# Fitting a nanobody to a DUF2197 protein from Eubacterium

A protein surface built from β-strands poses a mixed chemical problem. Charged, polar and oily side chains lie close together, and a binder must accommodate them all while paying for any polar group it removes from water. Here the surface belonged to a DUF2197 domain-containing protein from Eubacterium, and the binder was a nanobody.

Target sequence, possibly a single domain of the protein: MKKMNSKGKYEIFCHKCGKKMQMTNGIVTEGIIRLQGKWGYFSNKDLQMHTMDLCEECYDSITTLFKYPVDVTEYISVEDDYYTLEQV

Starting nanobody: QVQLQESGGGLVQAGGSLRLSCAASGRTISNYDLGWYRQAPGKERELVATIDINGKTDYADSVRGRFTIARDNAKNTVYLQMNSLNPEDTAVYYCNALDVPRLSLSDDVYWGQGTQVTVSS

Residues are numbered sequentially along each chain, rather than by an antibody scheme. Every structure and every effect on binding was computed, not measured. Each design carried one mutation and was compared with the parent sequence, the best found up to that point. The starting nanobody could not be placed reliably on the target.

## 1. Pro101 to Gln

Changing Pro101 to Gln, in the nanobody's CDR3 loop, was predicted to be helpful. A defined complex emerged, in which Gln101 hydrogen-bonded through its backbone to target Gln36, lay against target Met49 and formed a hydrogen bond with target Thr51. Proline restricts the chain and lacks an amide hydrogen, so its removal may have let the loop meet the target's strand. This design became the parent sequence.

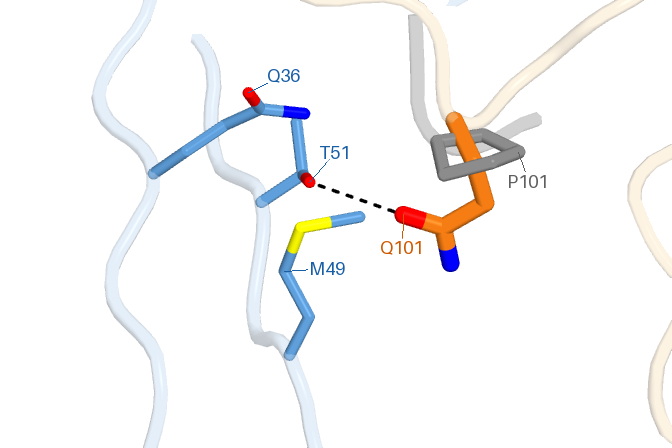
Pro101 to Gln near target Gln36, Met49 and Thr51, with the old side chain gray, the new one orange and target residues blue. Only one of the repeated predictions is pictured each time, with dashes for its possible hydrogen bonds; only those that persist from model to model count as bonds in the text.

## 2. Leu98 to Gln

The CDR3 mutation Leu98 to Gln was predicted to be very harmful. Leucine had nestled against target Lys2, Lys3, Met4 and Tyr10, whereas glutamine left the binding mode uncertain. Lysine is charged only at its tip, and its hydrocarbon stem can join methionine and tyrosine in an oily patch. A polar amide probably suited that patch poorly, and Leu98 stayed.

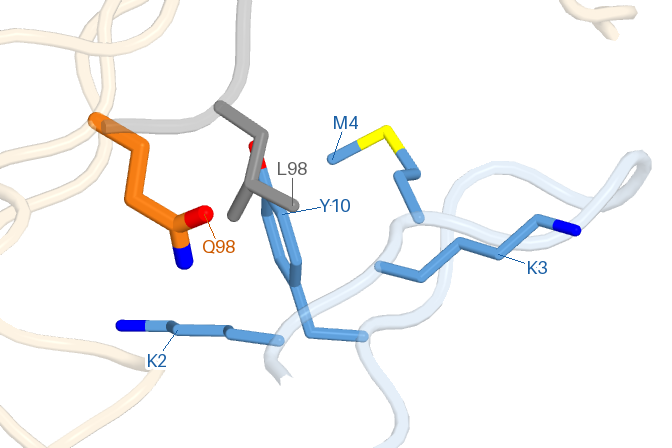
Leu98 to Gln beside target Lys2, Lys3, Met4 and Tyr10.

## 3. Leu103 to Val

Shortening Leu103 to Val, also in CDR3, was predicted to be harmful. Leucine had rested on target Gln36, and without it the complex was no longer well defined. Valine is also hydrophobic, but it is shorter and branches next to the backbone, so it may have lacked the necessary reach. The parent sequence was kept.

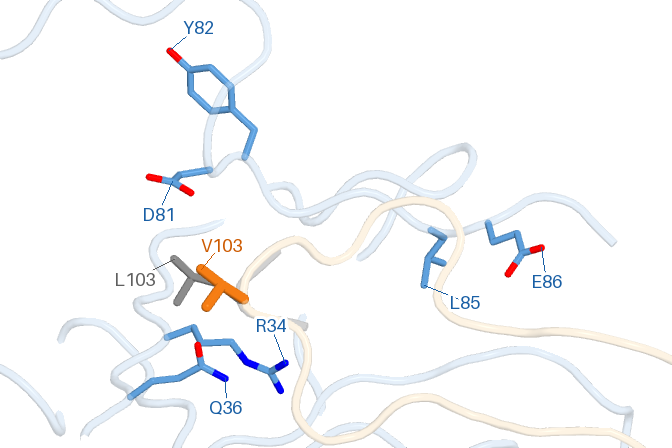
Leu103 to Val with nearby target residues, including Arg34, Gln36 and Tyr82.

## 4. Val100 to Tyr

Replacing Val100 with Tyr in CDR3 was predicted to be harmful. Valine had only grazed target Lys2 and Arg34, and the tyrosine design found no dependable placement. Light contact need not mean spare room, and the large ring may have crowded the loop. Valine was retained.

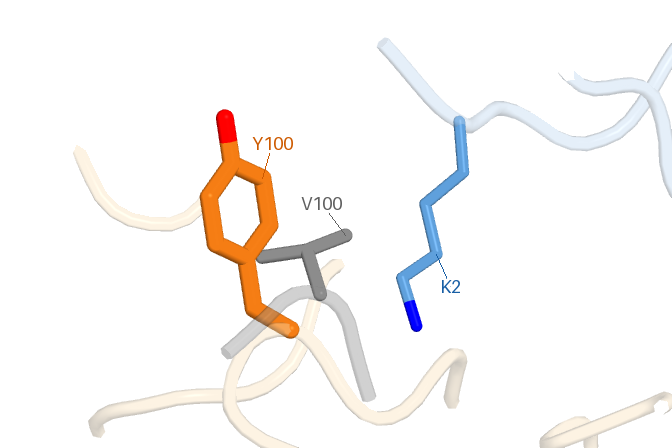
Val100 to Tyr next to target Lys2.

## 5. Asp108 to Val

Asp108 to Val, late in CDR3, was predicted to be helpful. Aspartate had formed a salt bridge with target Lys2, while valine merely brushed target Tyr10. However, the neighboring Asp107 took over the bridge and gained a backbone hydrogen bond to Tyr10, replacing those from binder Leu105 and Ser106. Binder Asn96 gained contact with target Met4 as binder Val109 lost it.

The benefit therefore probably came from a resettling of the loop more than from valine's own contact. Val108 was carried forward.

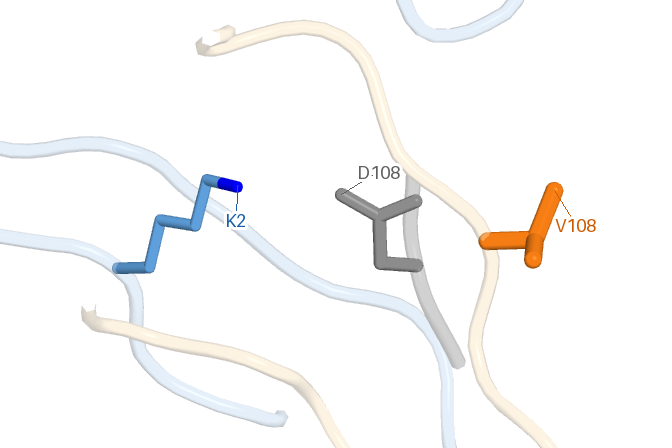
Asp108 to Val near target Lys2.

## 6. Leu103 to Asp

The mutation Leu103 to Asp was predicted to be strongly harmful. In this parent sequence leucine lightly touched target Arg34 and Gln36, but aspartate gave no trustworthy complex. A nearby arginine was evidently not enough to make an acid welcome. Like valine, aspartate may have failed to supply leucine's extended nonpolar surface, and it was discarded.

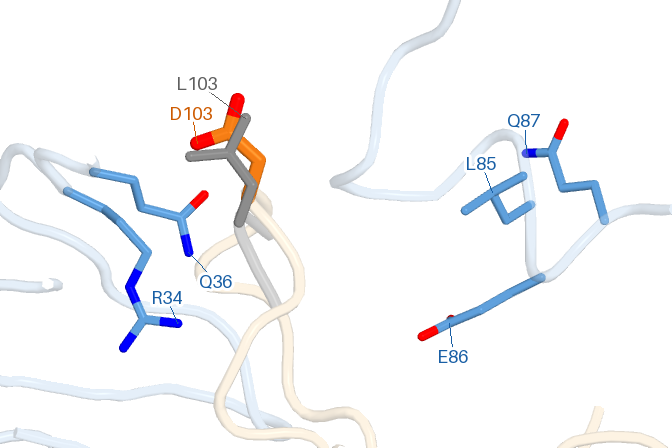
Leu103 to Asp among target residues including Arg34, Gln36 and Glu86.

## 7. Leu105 to Tyr

Enlarging Leu105 to Tyr in CDR3 was predicted to be helpful. Leucine had covered target Ile12, Ile32 and Arg34. Tyrosine kept these partners, extended to target Lys2, Val28 and Asp53, and hydrogen-bonded to Asp53 and the backbone of Arg34. A ring tipped with a hydroxyl plausibly suited this hydrophobic patch with a polar rim.

Elsewhere, binder Arg102 gained a backbone hydrogen bond to target Lys2, and binder Leu103 and Val108 settled against target Arg34 and Tyr10, respectively. Binder Asp107 lost its salt bridge and its hold on Tyr10. Tyr105 joined the parent sequence.

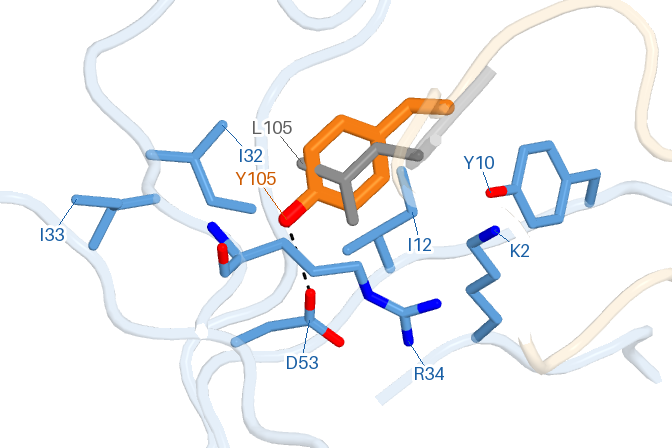
Leu105 to Tyr surrounded by target residues including Ile12, Ile32, Arg34 and Asp53.

## 8. Tyr105 to Pro

Exchanging Tyr105 for Pro was predicted to be severely harmful, and the binding mode became unresolved. Proline could neither span the patch around target Ile12, Val28 and Ile32 nor offer a hydroxyl to target Asp53. Its rigid backbone may also have distorted the loop. Tyrosine remained.

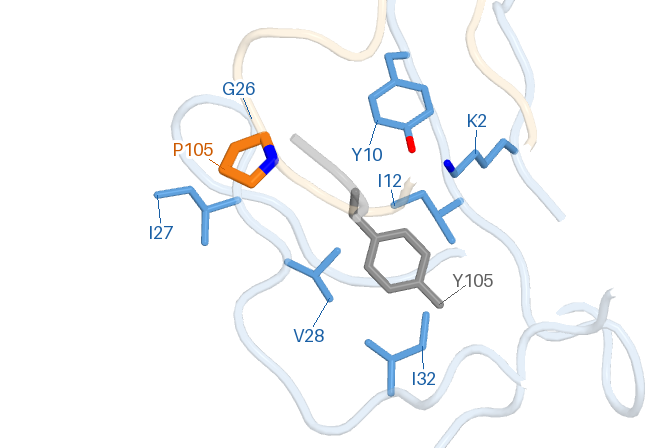
Tyr105 to Pro, laid onto the earlier design's pose, near target residues including Tyr10, Ile12, Val28 and Ile32.

## 9. Gln101 to Asn

Trimming Gln101 to Asn was predicted to be very harmful. Glutamine had provided a backbone hydrogen bond to target Gln36 and contact with target Met49, but the asparagine design could not be positioned with confidence. The two side chains differ by just one methylene, and the contacts alone did not explain so large an effect. The mutation was dropped.

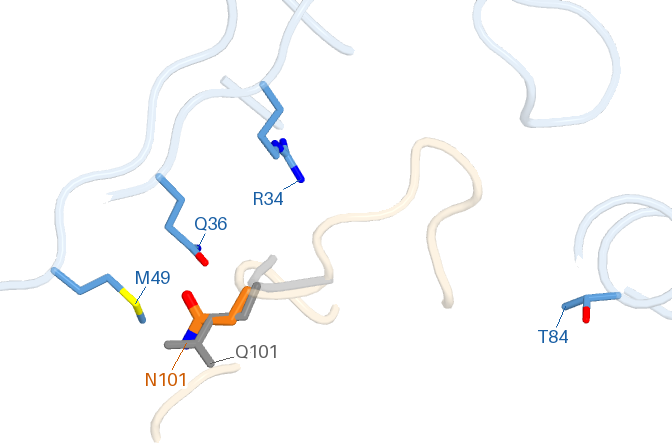
Gln101 to Asn near target Arg34, Gln36, Met49 and Thr84.

## 10. Asn96 to Ser

At the base of CDR3, Asn96 to Ser was predicted to be highly harmful. Asparagine had pressed against target Met4, which serine scarcely reached, and the nanobody shifted. Binder Tyr105 lost its packing against target Lys2 and Asp53, and binder Val108 left target Tyr10.

Tyr105 gained a hydrogen bond to the backbone of target Ile33, and binder Asp107 recovered its bonds to Lys2 and Tyr10, but these apparently could not compensate for the lost packing. Asn96 was kept.

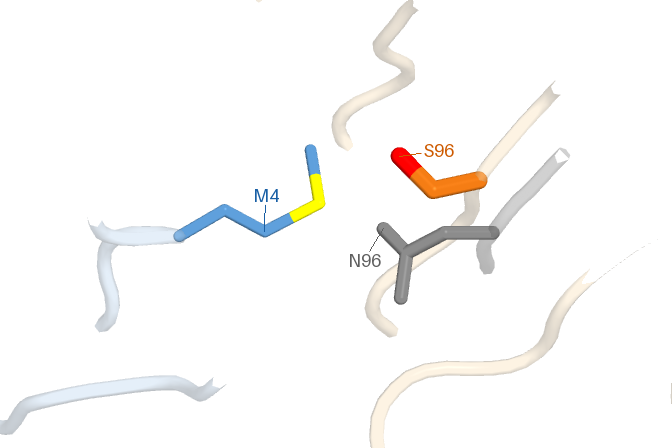
Asn96 to Ser beside target Met4.

## 11. Ser104 to Ala

Removing a CDR3 hydroxyl with Ser104 to Ala was predicted to be very harmful. Serine had made a backbone hydrogen bond to target Lys2, whereas alanine had no persistent partner. Binder Val100 also lost its backbone bond to target Arg34, and binder Tyr105 its contact with Lys2. Since alanine has the same backbone atoms, the hydroxyl may have helped shape the loop. Serine stayed.

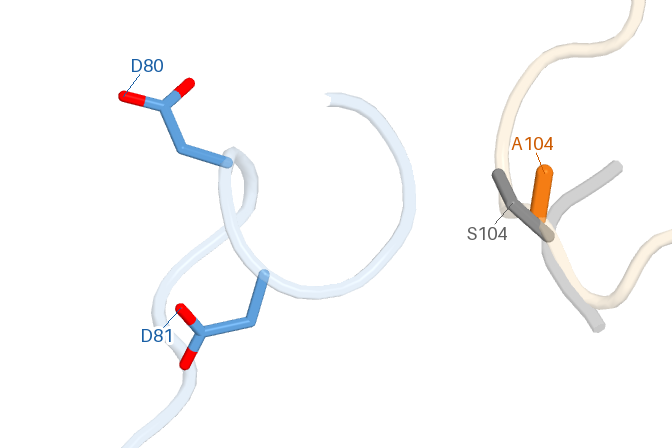
Ser104 to Ala with target Asp80 and Asp81.

## 12. Gln101 to Ser

Gln101 to Ser was predicted to be helpful. Serine preserved the backbone hydrogen bond to target Gln36 but gave up the contact with target Met49, which thus appeared dispensable. No new contact accounted for the gain, and smaller size alone could not explain it, given the result with asparagine. Serine may simply have suited the local bend of the loop. It was adopted into the parent sequence.

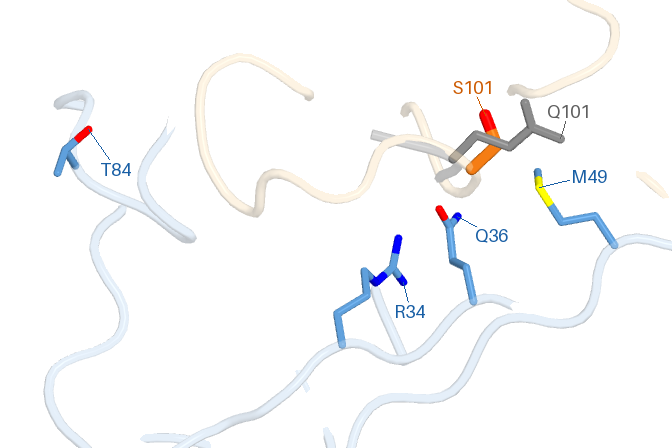
Gln101 to Ser near target Arg34, Gln36, Met49 and Thr84.

## 13. Ser106 to Asp

Introducing a charge into CDR3 with Ser106 to Asp was predicted to be strongly harmful. Serine had only skimmed target Gly26, yet the aspartate design had no reliable binding mode. So faint a contact did not explain the loss, which may have arisen within the loop itself. The parent sequence stood.

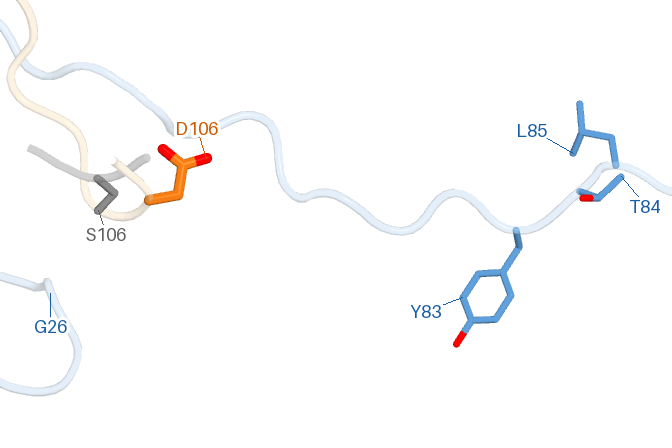
Ser106 to Asp near target Gly26, Tyr83, Thr84 and Leu85.

## 14. Ser104 to Asp

Ser104 to Asp was predicted to be severely harmful. Serine's backbone had bonded to target Lys2, but with aspartate the whole complex became uncertain. Together with the alanine result, this suggested a need for a small, neutral hydroxyl that another polar group could not readily replace. Ser104 was retained.

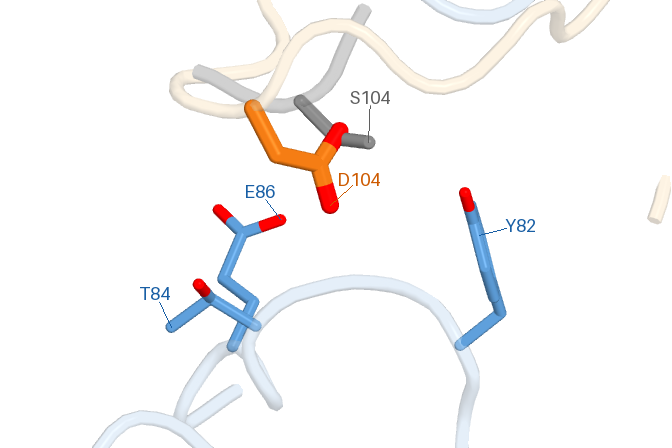
Ser104 to Asp with target Tyr82, Thr84 and Glu86.

## 15. Ser106 to Ala

The conservative mutation Ser106 to Ala was predicted to be very harmful. The light touch on target Gly26 again gave way to an ill-defined complex. Alanine adds neither bulk nor charge, so the feature it shared with aspartate, loss of the hydroxyl, was the likelier cause. Serine was kept.

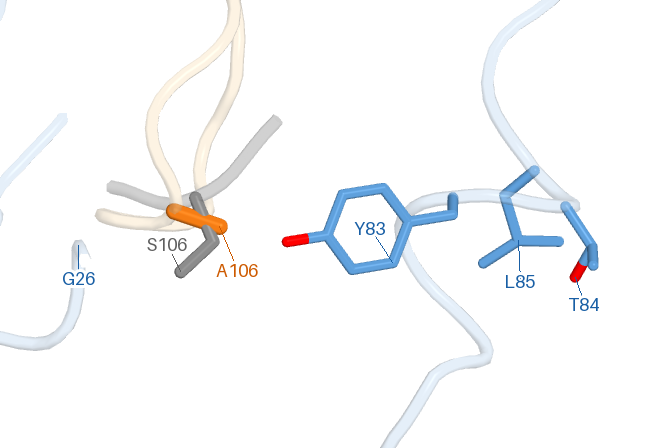
Ser106 to Ala near target Gly26, Tyr83, Thr84 and Leu85.

## 16. Leu103 to Phe

Substituting Phe for Leu103 was predicted to be highly harmful. Leucine had lain across target Arg34 and Gln36, while phenylalanine yielded no convincing placement. With smaller, charged and aromatic replacements all disfavored, the position seemed to require leucine's shape as well as its hydrophobicity. Leu103 remained.

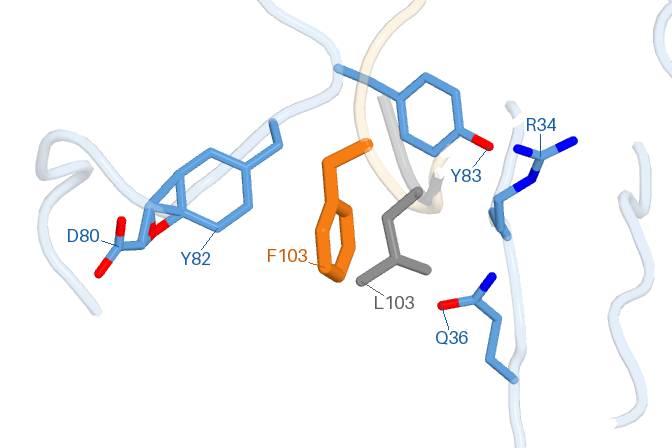
Leu103 to Phe among target residues including Arg34, Gln36 and Tyr82.

## 17. Lys56 to Asn

In CDR2, Lys56 to Asn was predicted to be very harmful. Neither side chain made lasting contact with the target, yet binder Asn96 lost target Met4 and binder Tyr105 lost target Val28. The effect appeared indirect, and the contacts did not reveal how it reached CDR3. Lysine was retained.

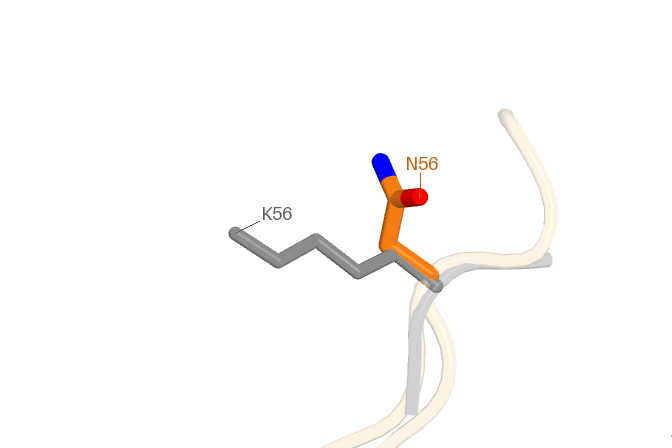
Lys56 to Asn, with no target residue close enough to be drawn.

## 18. Asp58 to Glu

Asp58 to Glu, also in CDR2, was predicted to be harmless, leaving the design about level with its parent. Neither residue engaged the target consistently, and lengthening the side chain without changing its charge probably disturbed little. With no gain, the parent sequence was unchanged.

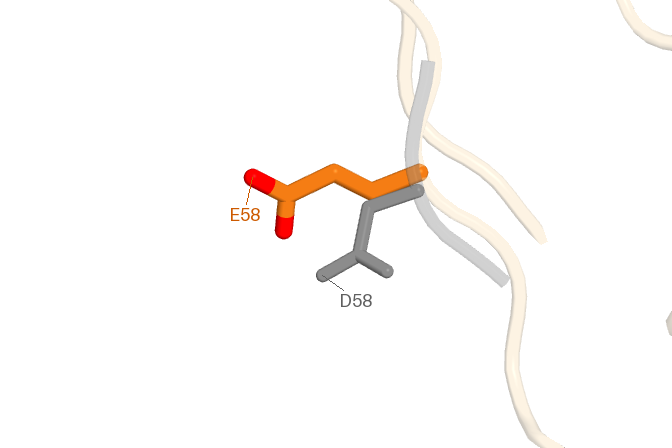
Asp58 to Glu, with no target residue near enough to appear.

## 19. Ser101 to Glu

Changing Ser101 to Glu was predicted to be strongly harmful. The backbone hydrogen bond to target Gln36 survived, so the contacts did not explain the decline. Because the similarly sized glutamine had been tolerated, the negative charge was a plausible cause. Ser101 stayed.

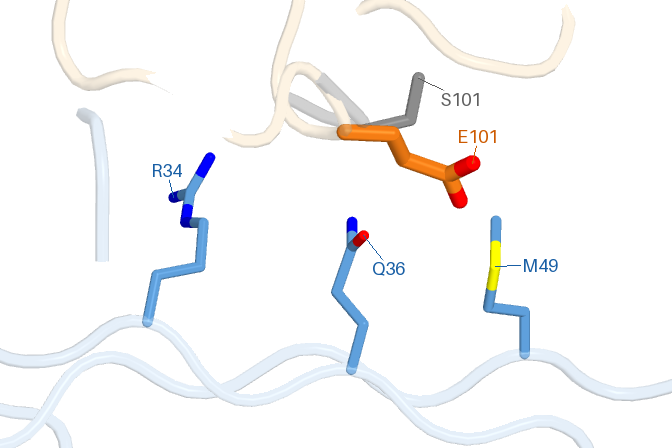
Ser101 to Glu near target Arg34, Gln36 and Met49.

## The resulting nanobody

The best sequence was design 12, which carried Pro101 to Ser, Leu105 to Tyr and Asp108 to Val. It was predicted to be far better than the start, with a confidently modelled interface.

Final nanobody: QVQLQESGGGLVQAGGSLRLSCAASGRTISNYDLGWYRQAPGKERELVATIDINGKTDYADSVRGRFTIARDNAKNTVYLQMNSLNPEDTAVYYCNALDVSRLSYSDVVYWGQGTQVTVSS

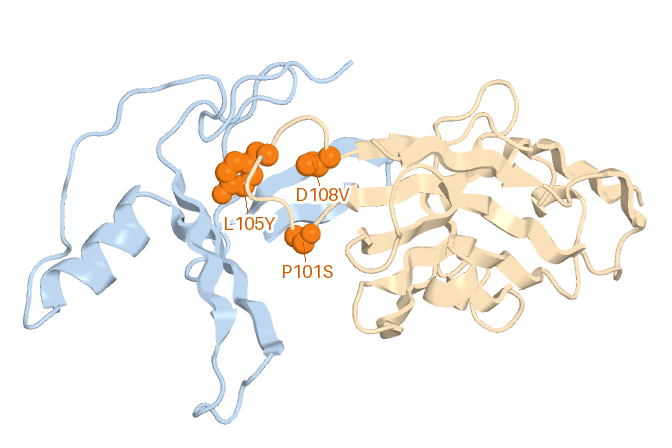
The final complex, with the target pale blue, the nanobody pale orange and the side chains that differ from the start as orange spheres.

## What the predictions favored at this site

The predictions favored a CDR3 held by backbone hydrogen bonds, running from binder Asp99, Arg102 and Ser104 to target Lys2, from Val100 and Arg102 to target Arg34, from Ser101 to target Gln36, and from Tyr105 to target Tyr10.

Closely fitted side chains completed this network. Binder position 105 favored tyrosine, which covered target Ile12, Val28 and Ile32 and bonded to target Asp53. The patch around target Met4 and Tyr10 favored nonpolar Leu98 and Val108, flanked by Asn96 and Val109. Position 103 favored leucine, and positions 101, 104 and 106 favored serine.

The framework contributed too, although it was never varied. Binder Tyr37 and Leu47 hydrogen-bonded to the backbone of target Asn5 and Ser6, respectively, Tyr37 and Trp111 lay against target Gly8, and Glu44 formed a salt bridge with target Lys7.

The predictions argued against acids at binder positions 101, 103, 104 and 106, despite the target's nearby lysine and arginine. They also disfavored proline at 101 or 105, aromatic rings at 100 or 103, and a polar amide at 98. Even small changes at Asn96, Ser106 and the noncontacting Lys56 were predicted to be costly, so a residue with little or no contact could not be assumed free to change.